A phenylalanine near the C terminus of the target, an N-acetyltransferase from Anaeromassilibacillus, lay between a strand and a helix of a 78-residue minibinder. All structures and binding effects described here were predicted by computation, and none was measured.

Target sequence: MPHILYCVKNHRIQRMQPEQLDACMDIWLHGNLQAHAFIPASYWRGAADSVREALPCSEIWVDLEGDTVRGFIGLQEDYIAGLFVAPAFRGKGVGGGLLVFSQKKHRALTLEVYEKNGRAVRFYQKHGFHLVEQHIDDATGETAYRMFWQKDSRIEAVNNIMFRLDK

Starting binder: MKSLEFRIKNGILRFSNGKKYKYLIQALRDGDKISVVVYRYRKDAIEKLFNREKIKKAVFKNEEELEEFLRKLVKAEL

Predicted complex (target, then binder):
């Protein structure tokens, strides 16, 4: 036996496979119910079938430890559609690992997060995201923040292009 | 007749047509080019984050080209 096998990693990040869908759906649902108590649970439960249909067709990266999904991140180009960590694995760097993995692959990232989800807002700010807009989410009536991160300061949000259309 | 005004603020333009869709346009400058993604989703969608439809991705040389693109897009969709 080698003295110590320090180079063997117990977890990895990979594309979601069909056998992982059930775990991702459980994480998605319980994550939203826990983080968004200010939104009726029926909203999240009512959306579950639609999300289950969408995840296999989406760019989903999972954090796996053995056969256990610890969390996942969903991407649509430079947009983070969601980042979720199973309750048993919170506080272990899973969310940060998935986010950093995505930041390595992208020159800029954007997302939306509810104002009342203060923990998520602080998490993204810690990882270099900043607030660029807010709006009322029509489906829930809640204020959502749009946050932005860029790898390089030369990447800028385009600002103050204005135009008019005559009716 | 009245004019409608549209403005990108912090890389974002949102608009809603009088029908069934909402639009989100994101525009970023990366060096000497401008990258744009246009998303569309139904106003009545139960879930919007994983079910947004990317309807266009484009790159422009300058803000004048971007403005012309946005003008055509909004006119066609409004």
């Amino acid at each position: 036996m080698p003295h110590i096998l320090y180079c063997v990693k117990n977890h990895r990040i990979q594309r979601m496979q069909p056998e992982q869908l059930d775990a991702c759906m459980d994480i998605w649902l319980h994550g939203n119910l826990q983080a968004h108590a200010f939104i009726p649970a029926s909203y999240w439960r009512g959306a579950a079938d639609s999300v289950r249909e969408a995840l296999p067709c989406s760019e989903i990266w999972v954090d796996l430890e053995g056969d256990t999904v610890r969390g996942f991140i969903g991407l649509q180009e430079d947009y983070i559609a969601g980042l979720f960590v199973a309750p048993a694995f919170r506080g272990k760097g899973v969310g940060g690992g998935l986010l950093v993995f995505s930041q390595k692959k992208h020159r800029a990232l954007t997302l939306e997060v509810y104002e009342k989800n203060g923990r998520a807002v602080r998490f993204y700010q810690k990882h270099g995201f900043h607030l660029v807009e807010q709006h009322i989410d029509d489906a829930t009536g809640e204020t959502a923040y749009r946050m932005f991160w860029q790898k390089d300061s030369r990447i800028e949000a385009v600002n103050n292009i204005m135009f008019r259309l005559d009716k | 007749m009245k004019s409608l005004e549209f403005r990108i603020k912090n890389g974002i333009l949102r608009f809603s047509n009088g029908k069934k869709y909402k639009y989100l346009i994101q525009a970023l400058r990366d060096g000497d080019k401008i990258s744009v993604v246009v998303y569309r989703y139904r106003k009545d969608a139960i879930e919007k984050l994983f079910n947004r439809e990317k309807i266009k991705k484009a790159v422009f040389k300058n803000e004048e080209e971007l403005e012309e693109f946005l003008r055509k897009l909004v006119k066609a969709e409004l």

That residue, F163, belonged to a target strand that paired with the binder's first strand. Elsewhere, binder loop 46–52 reached toward the target's Y79 and E112. Each step made one mutation in the incumbent, the best binder so far.

The first step, K48I, left predicted affinity about the same. The loop lysine had only grazed target residues 137–139, whereas isoleucine packed against the target's E112 and Y114. Binder I46 lost its backbone hydrogen bond to target Y43, so gains and losses may have cancelled. Lysine was retained.

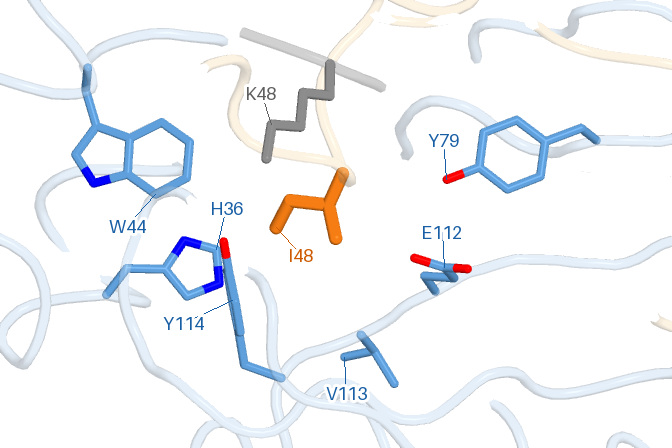
K48I near target Y79, E112 and Y114, with the old binder laid onto the new pose, the old side chain gray, the new one orange and target residues blue. In every panel, a dashed line is a polar contact in that particular model; some don't hold up in repeat predictions, and the text doesn't count them.

K57M, in the fifth strand, also made little difference to predicted affinity and was set aside. Methionine gave up a salt bridge to target E77 and found no steady partner. Binder K54 also paired with E77, which perhaps cushioned the loss.

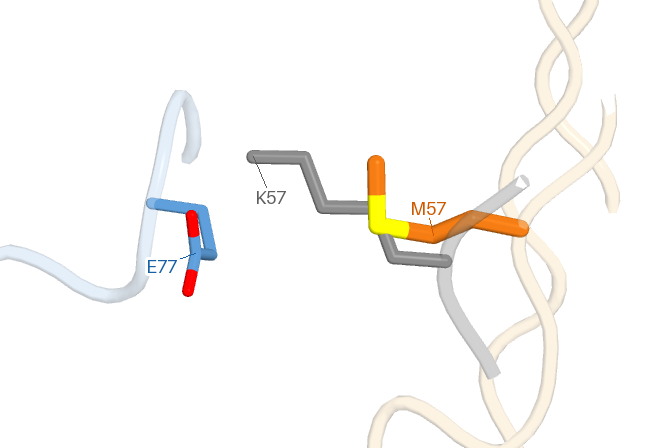
K57M beside target E77.

With S3W, predicted affinity held level. This first-strand serine had touched target R164 and hydrogen-bonded to D166; tryptophan kept only the R164 contact. The large ring offered no evident advantage, and serine stayed.

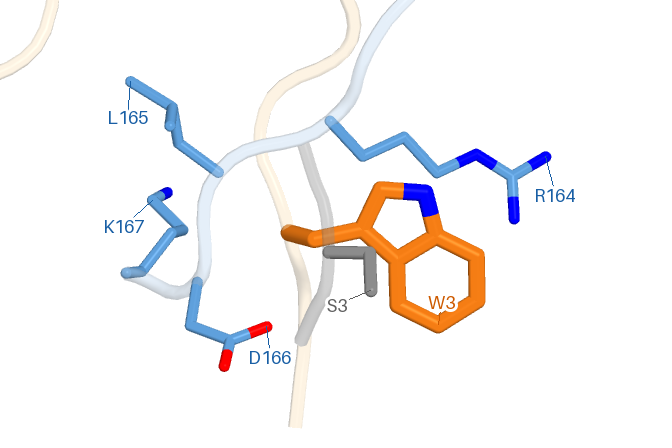
S3W with target R164, L165, D166 and K167.

L49F produced no appreciable change in predicted affinity and was not kept. The loop leucine had rested on target Y79, with a backbone hydrogen bond to Q76. Phenylalanine lay against target A81 and E112 instead, apparently an even exchange.

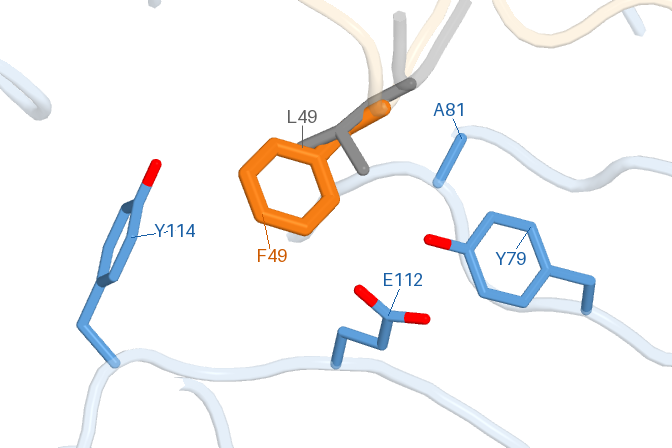
L49F among target Y79, A81, E112 and Y114.

Predicted affinity after S3L was comparable to the incumbent's. Leucine leaned on target D166 but lacked the hydroxyl that had bonded to it. Serine remained, although both replacements suggested that its hydrogen bond was dispensable.

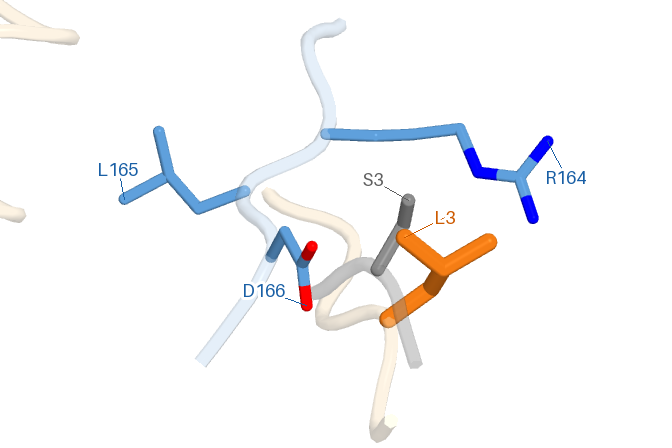
S3L beside target R164, L165 and D166.

K2H scarcely moved predicted affinity and was dropped. The lysine's backbone had bonded to that of target K167, while histidine merely brushed L165 and K167. Chain ends often fray, which may explain why this bond mattered little.

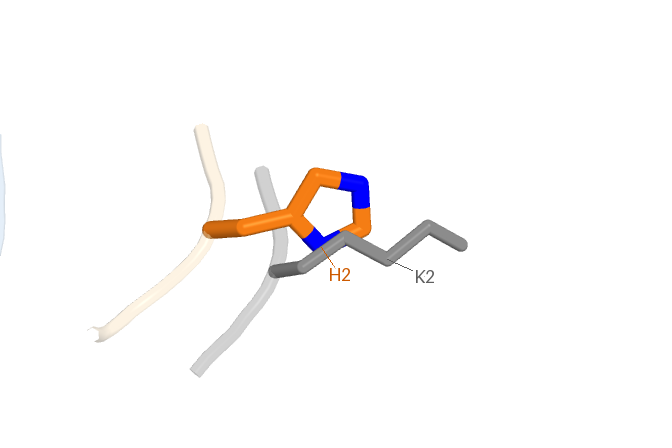
K2H, with no target residue near enough to be drawn.

In the second strand, I12Y gave similar predicted affinity. Isoleucine had packed against target E133 and R146; tyrosine kept R146 and reached T110, adding a hydrogen bond there. The new bond brought no clear net benefit, and the incumbent stood.

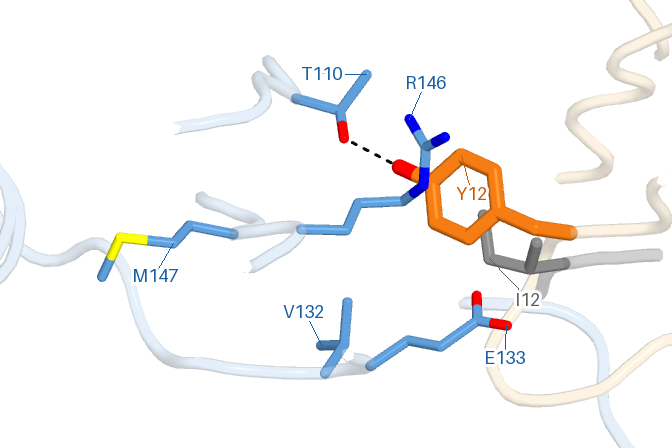
I12Y near target T110, E133 and R146.

Q26D raised predicted affinity and was carried forward. The third-strand glutamine had touched target T110 and hydrogen-bonded to R146, whereas aspartate formed a salt bridge with that arginine. Matching its positive charge plausibly accounted for the gain, though new packing elsewhere, including binder R52 against target Y79, may have contributed.

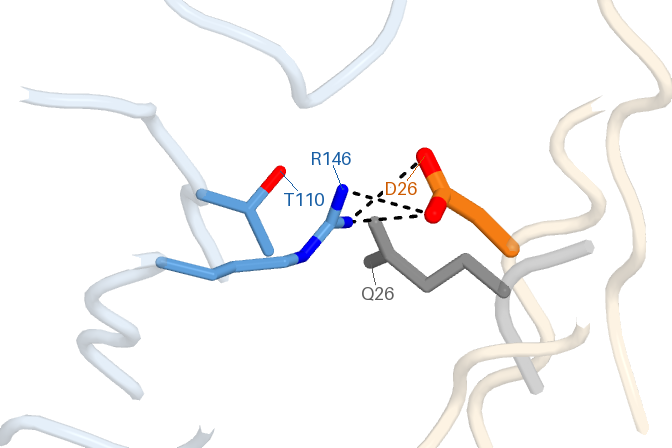
Q26D with target T110 and R146.

K22F lowered predicted affinity, so lysine stayed. On the same strand, both side chains lay against target D138, but only lysine could form a salt bridge with it. An aromatic ring was probably poor compensation beside a carboxylate.

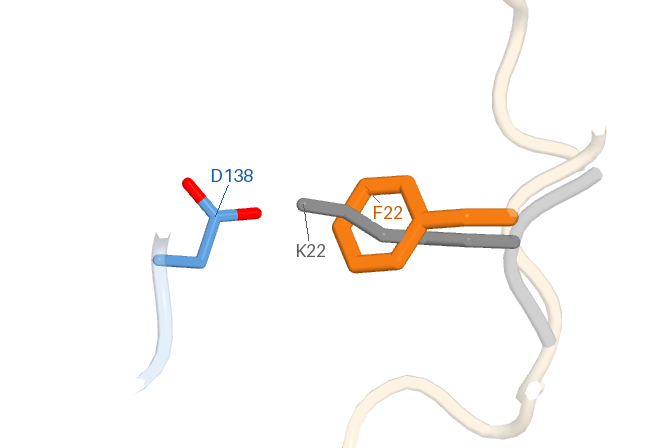
K22F beside target D138.

With R14W, predicted affinity was also lower, and the mutation was discarded. The second-strand arginine had formed salt bridges with target E112 and E133 and a hydrogen bond with H135. Tryptophan only skimmed the area. The lost polar contacts seemingly outweighed any relief from removing a positive charge near target R146.

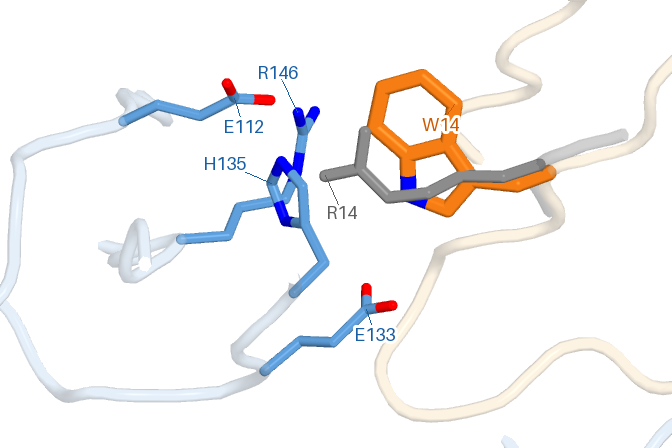
R14W among target E112, E133, H135 and R146.

I12W left predicted affinity essentially unchanged and was not adopted. The indole spread across target Y79, T110, E112 and R146, a broader footprint than isoleucine's, but binder D26 lost its salt bridge to R146. The added packing may only have repaid that loss.

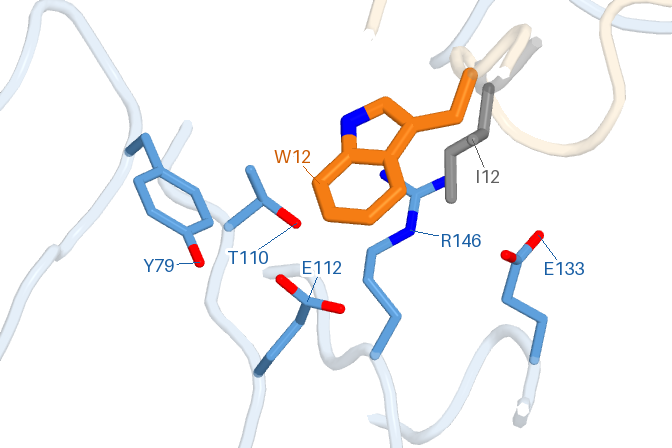
I12W with target Y79, T110, E112 and R146.

After L49G, predicted affinity was far higher, and this design became the incumbent. Leucine had by then made only glancing contact with target Q76, Y79 and A81. Glycine formed a backbone hydrogen bond to Y79, while binder I46 gained packing against target W44 and T140. Since leucine and phenylalanine had performed alike, the likely advantage was glycine's small size and conformational freedom, which could have let the loop settle differently.

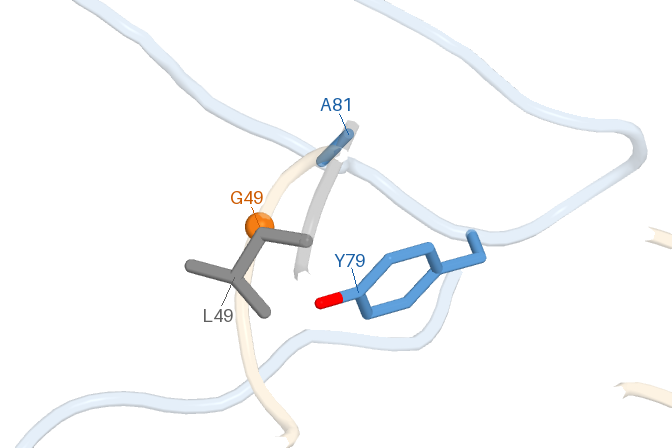
L49G beside target Y79 and A81.

E47P, in the same loop, gave lower predicted affinity and was rejected. Glutamate had hydrogen-bonded to target H135 and rested against E112 despite their like charges. Proline held no lasting contact, and both the G49 hydrogen bond and the new I46 packing disappeared from the binder. Its constrained backbone may have disturbed the loop's fit.

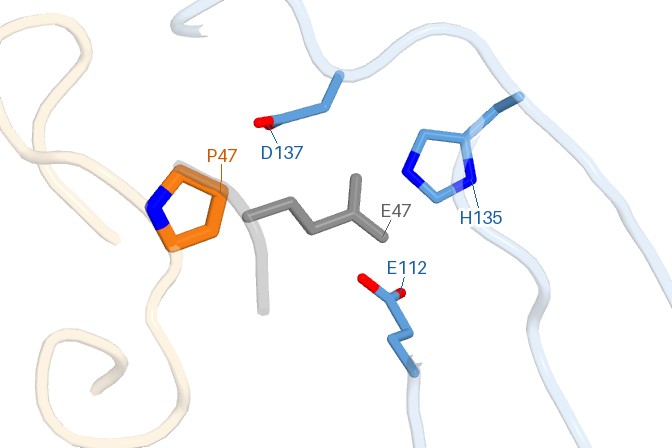
E47P near target E112, H135 and D137.

I46S brought higher predicted affinity and was kept. Isoleucine had packed against target Y43, W44 and T140, with a backbone hydrogen bond to Y43; serine bonded to D137 instead. Binder K48 also gained contact with target V113, and binder R52 a backbone bond to target Q76. A small polar residue appeared to suit the loop as a whole, even at the cost of hydrophobic contact.

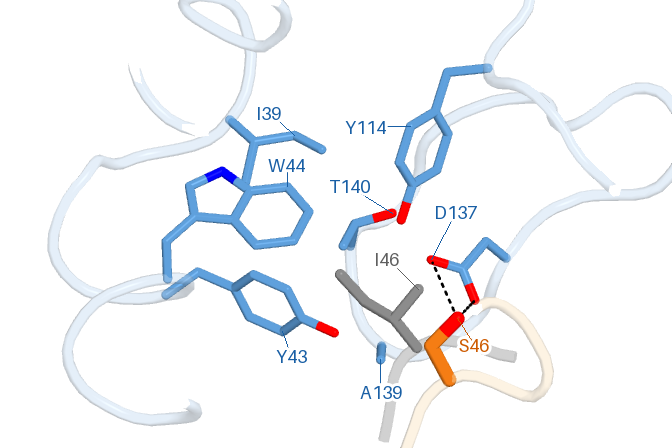
I46S among target Y43, W44, D137 and T140.

Y39F, in the fourth strand, had little effect on predicted affinity. Removing the hydroxyl removed a hydrogen bond to the backbone of target Q76 and left the ring hardly engaged. That bond seemed to contribute little, though tyrosine was retained.

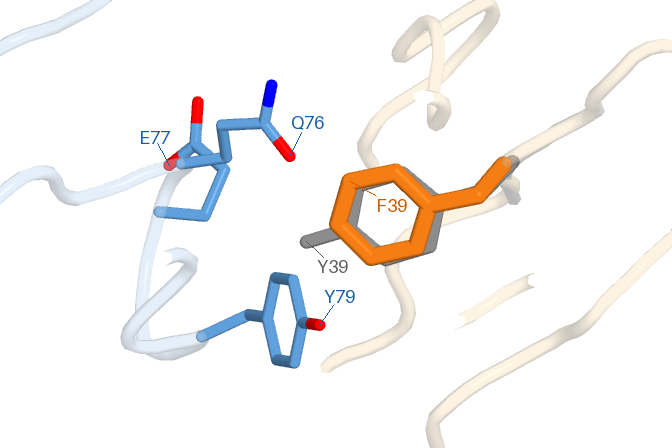
Y39F with target Q76, E77 and Y79.

S3T roughly matched the incumbent in predicted affinity and did not replace it. Serine now sat only loosely against the target, and threonine restored packing with R164 and the hydrogen bond to D166. As before, side-chain contacts here seemed to count for little.

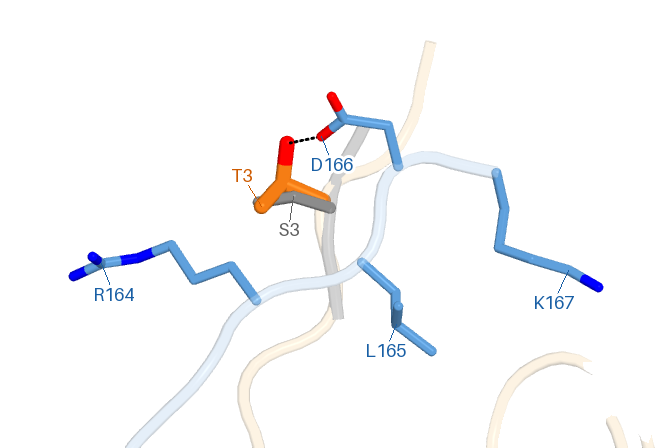
S3T alongside target R164, L165, D166 and K167.

For I12R, predicted affinity was again about level, and isoleucine stayed. Arginine gained a salt bridge to target E112 but brought positive charge close to target R146, which lost its pairing with binder D26. As with tryptophan, a new interaction may have been offset by the loss of an existing one.

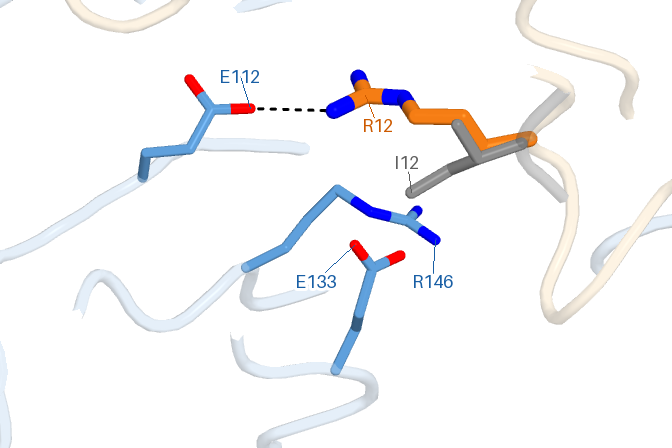
I12R near target E112, E133 and R146.

E67K reversed a charge in the binder's helix without notably altering predicted affinity, and it was not retained. Glutamate had lain against target F163, and lysine touched both F163 and I161. The contact probably relied on the aliphatic stem that both side chains share.

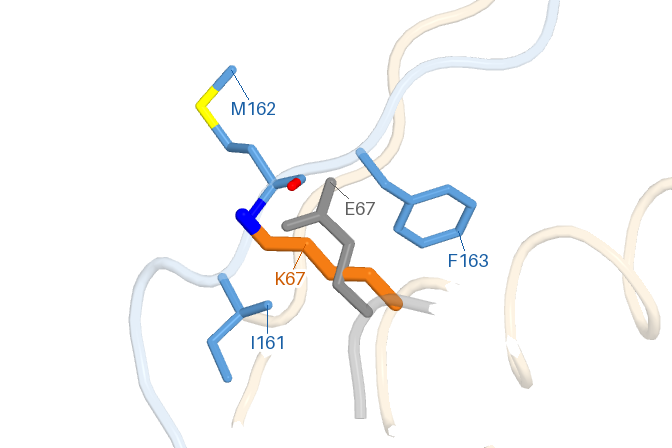
E67K beside target I161, M162 and F163.

The best design overall was Q26D/I46S/L49G, with a confidently modelled interface and far higher predicted affinity than the starting binder.

Final binder: MKSLEFRIKNGILRFSNGKKYKYLIDALRDGDKISVVVYRYRKDASEKGFNREKIKKAVFKNEEELEEFLRKLVKAEL

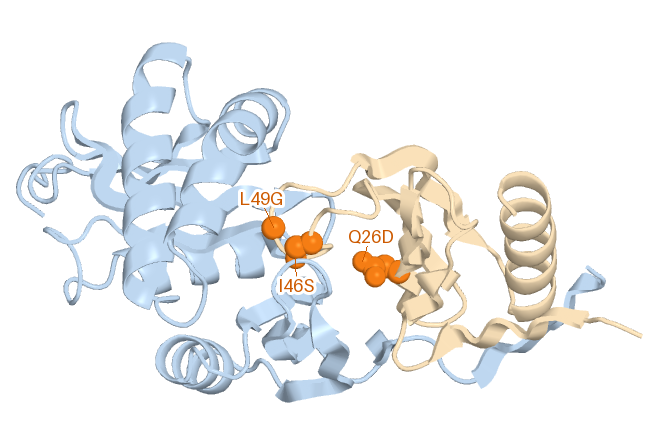
The whole final complex, with the target pale blue, the binder pale orange and the side chains changed by Q26D/I46S/L49G as orange spheres.

The predictions favored a binder that paired its backbone with the target's C-terminal segment and surrounded target F163 with nonpolar side chains, here F6, L13, L70 and V74. Binder F50 supplied another hydrophobic contact near target L55 and A81. None of these side chains was mutated, so their importance was inferred from structure alone.

Among charged positions, the predictions favored aspartate at binder 26 facing target R146, lysine at 22 facing target D138, and arginine at 14 facing target E133 and H135. In the binder loop, they preferred a small hydrogen-bonding residue at 46, glutamate over proline at 47 and, above all, glycine at 49. The choices to avoid were aromatic replacements for the salt bridges at 14 and 22, and proline at 47. Extra bulk at binder positions 3, 12 and 49 earned no clear predicted gain.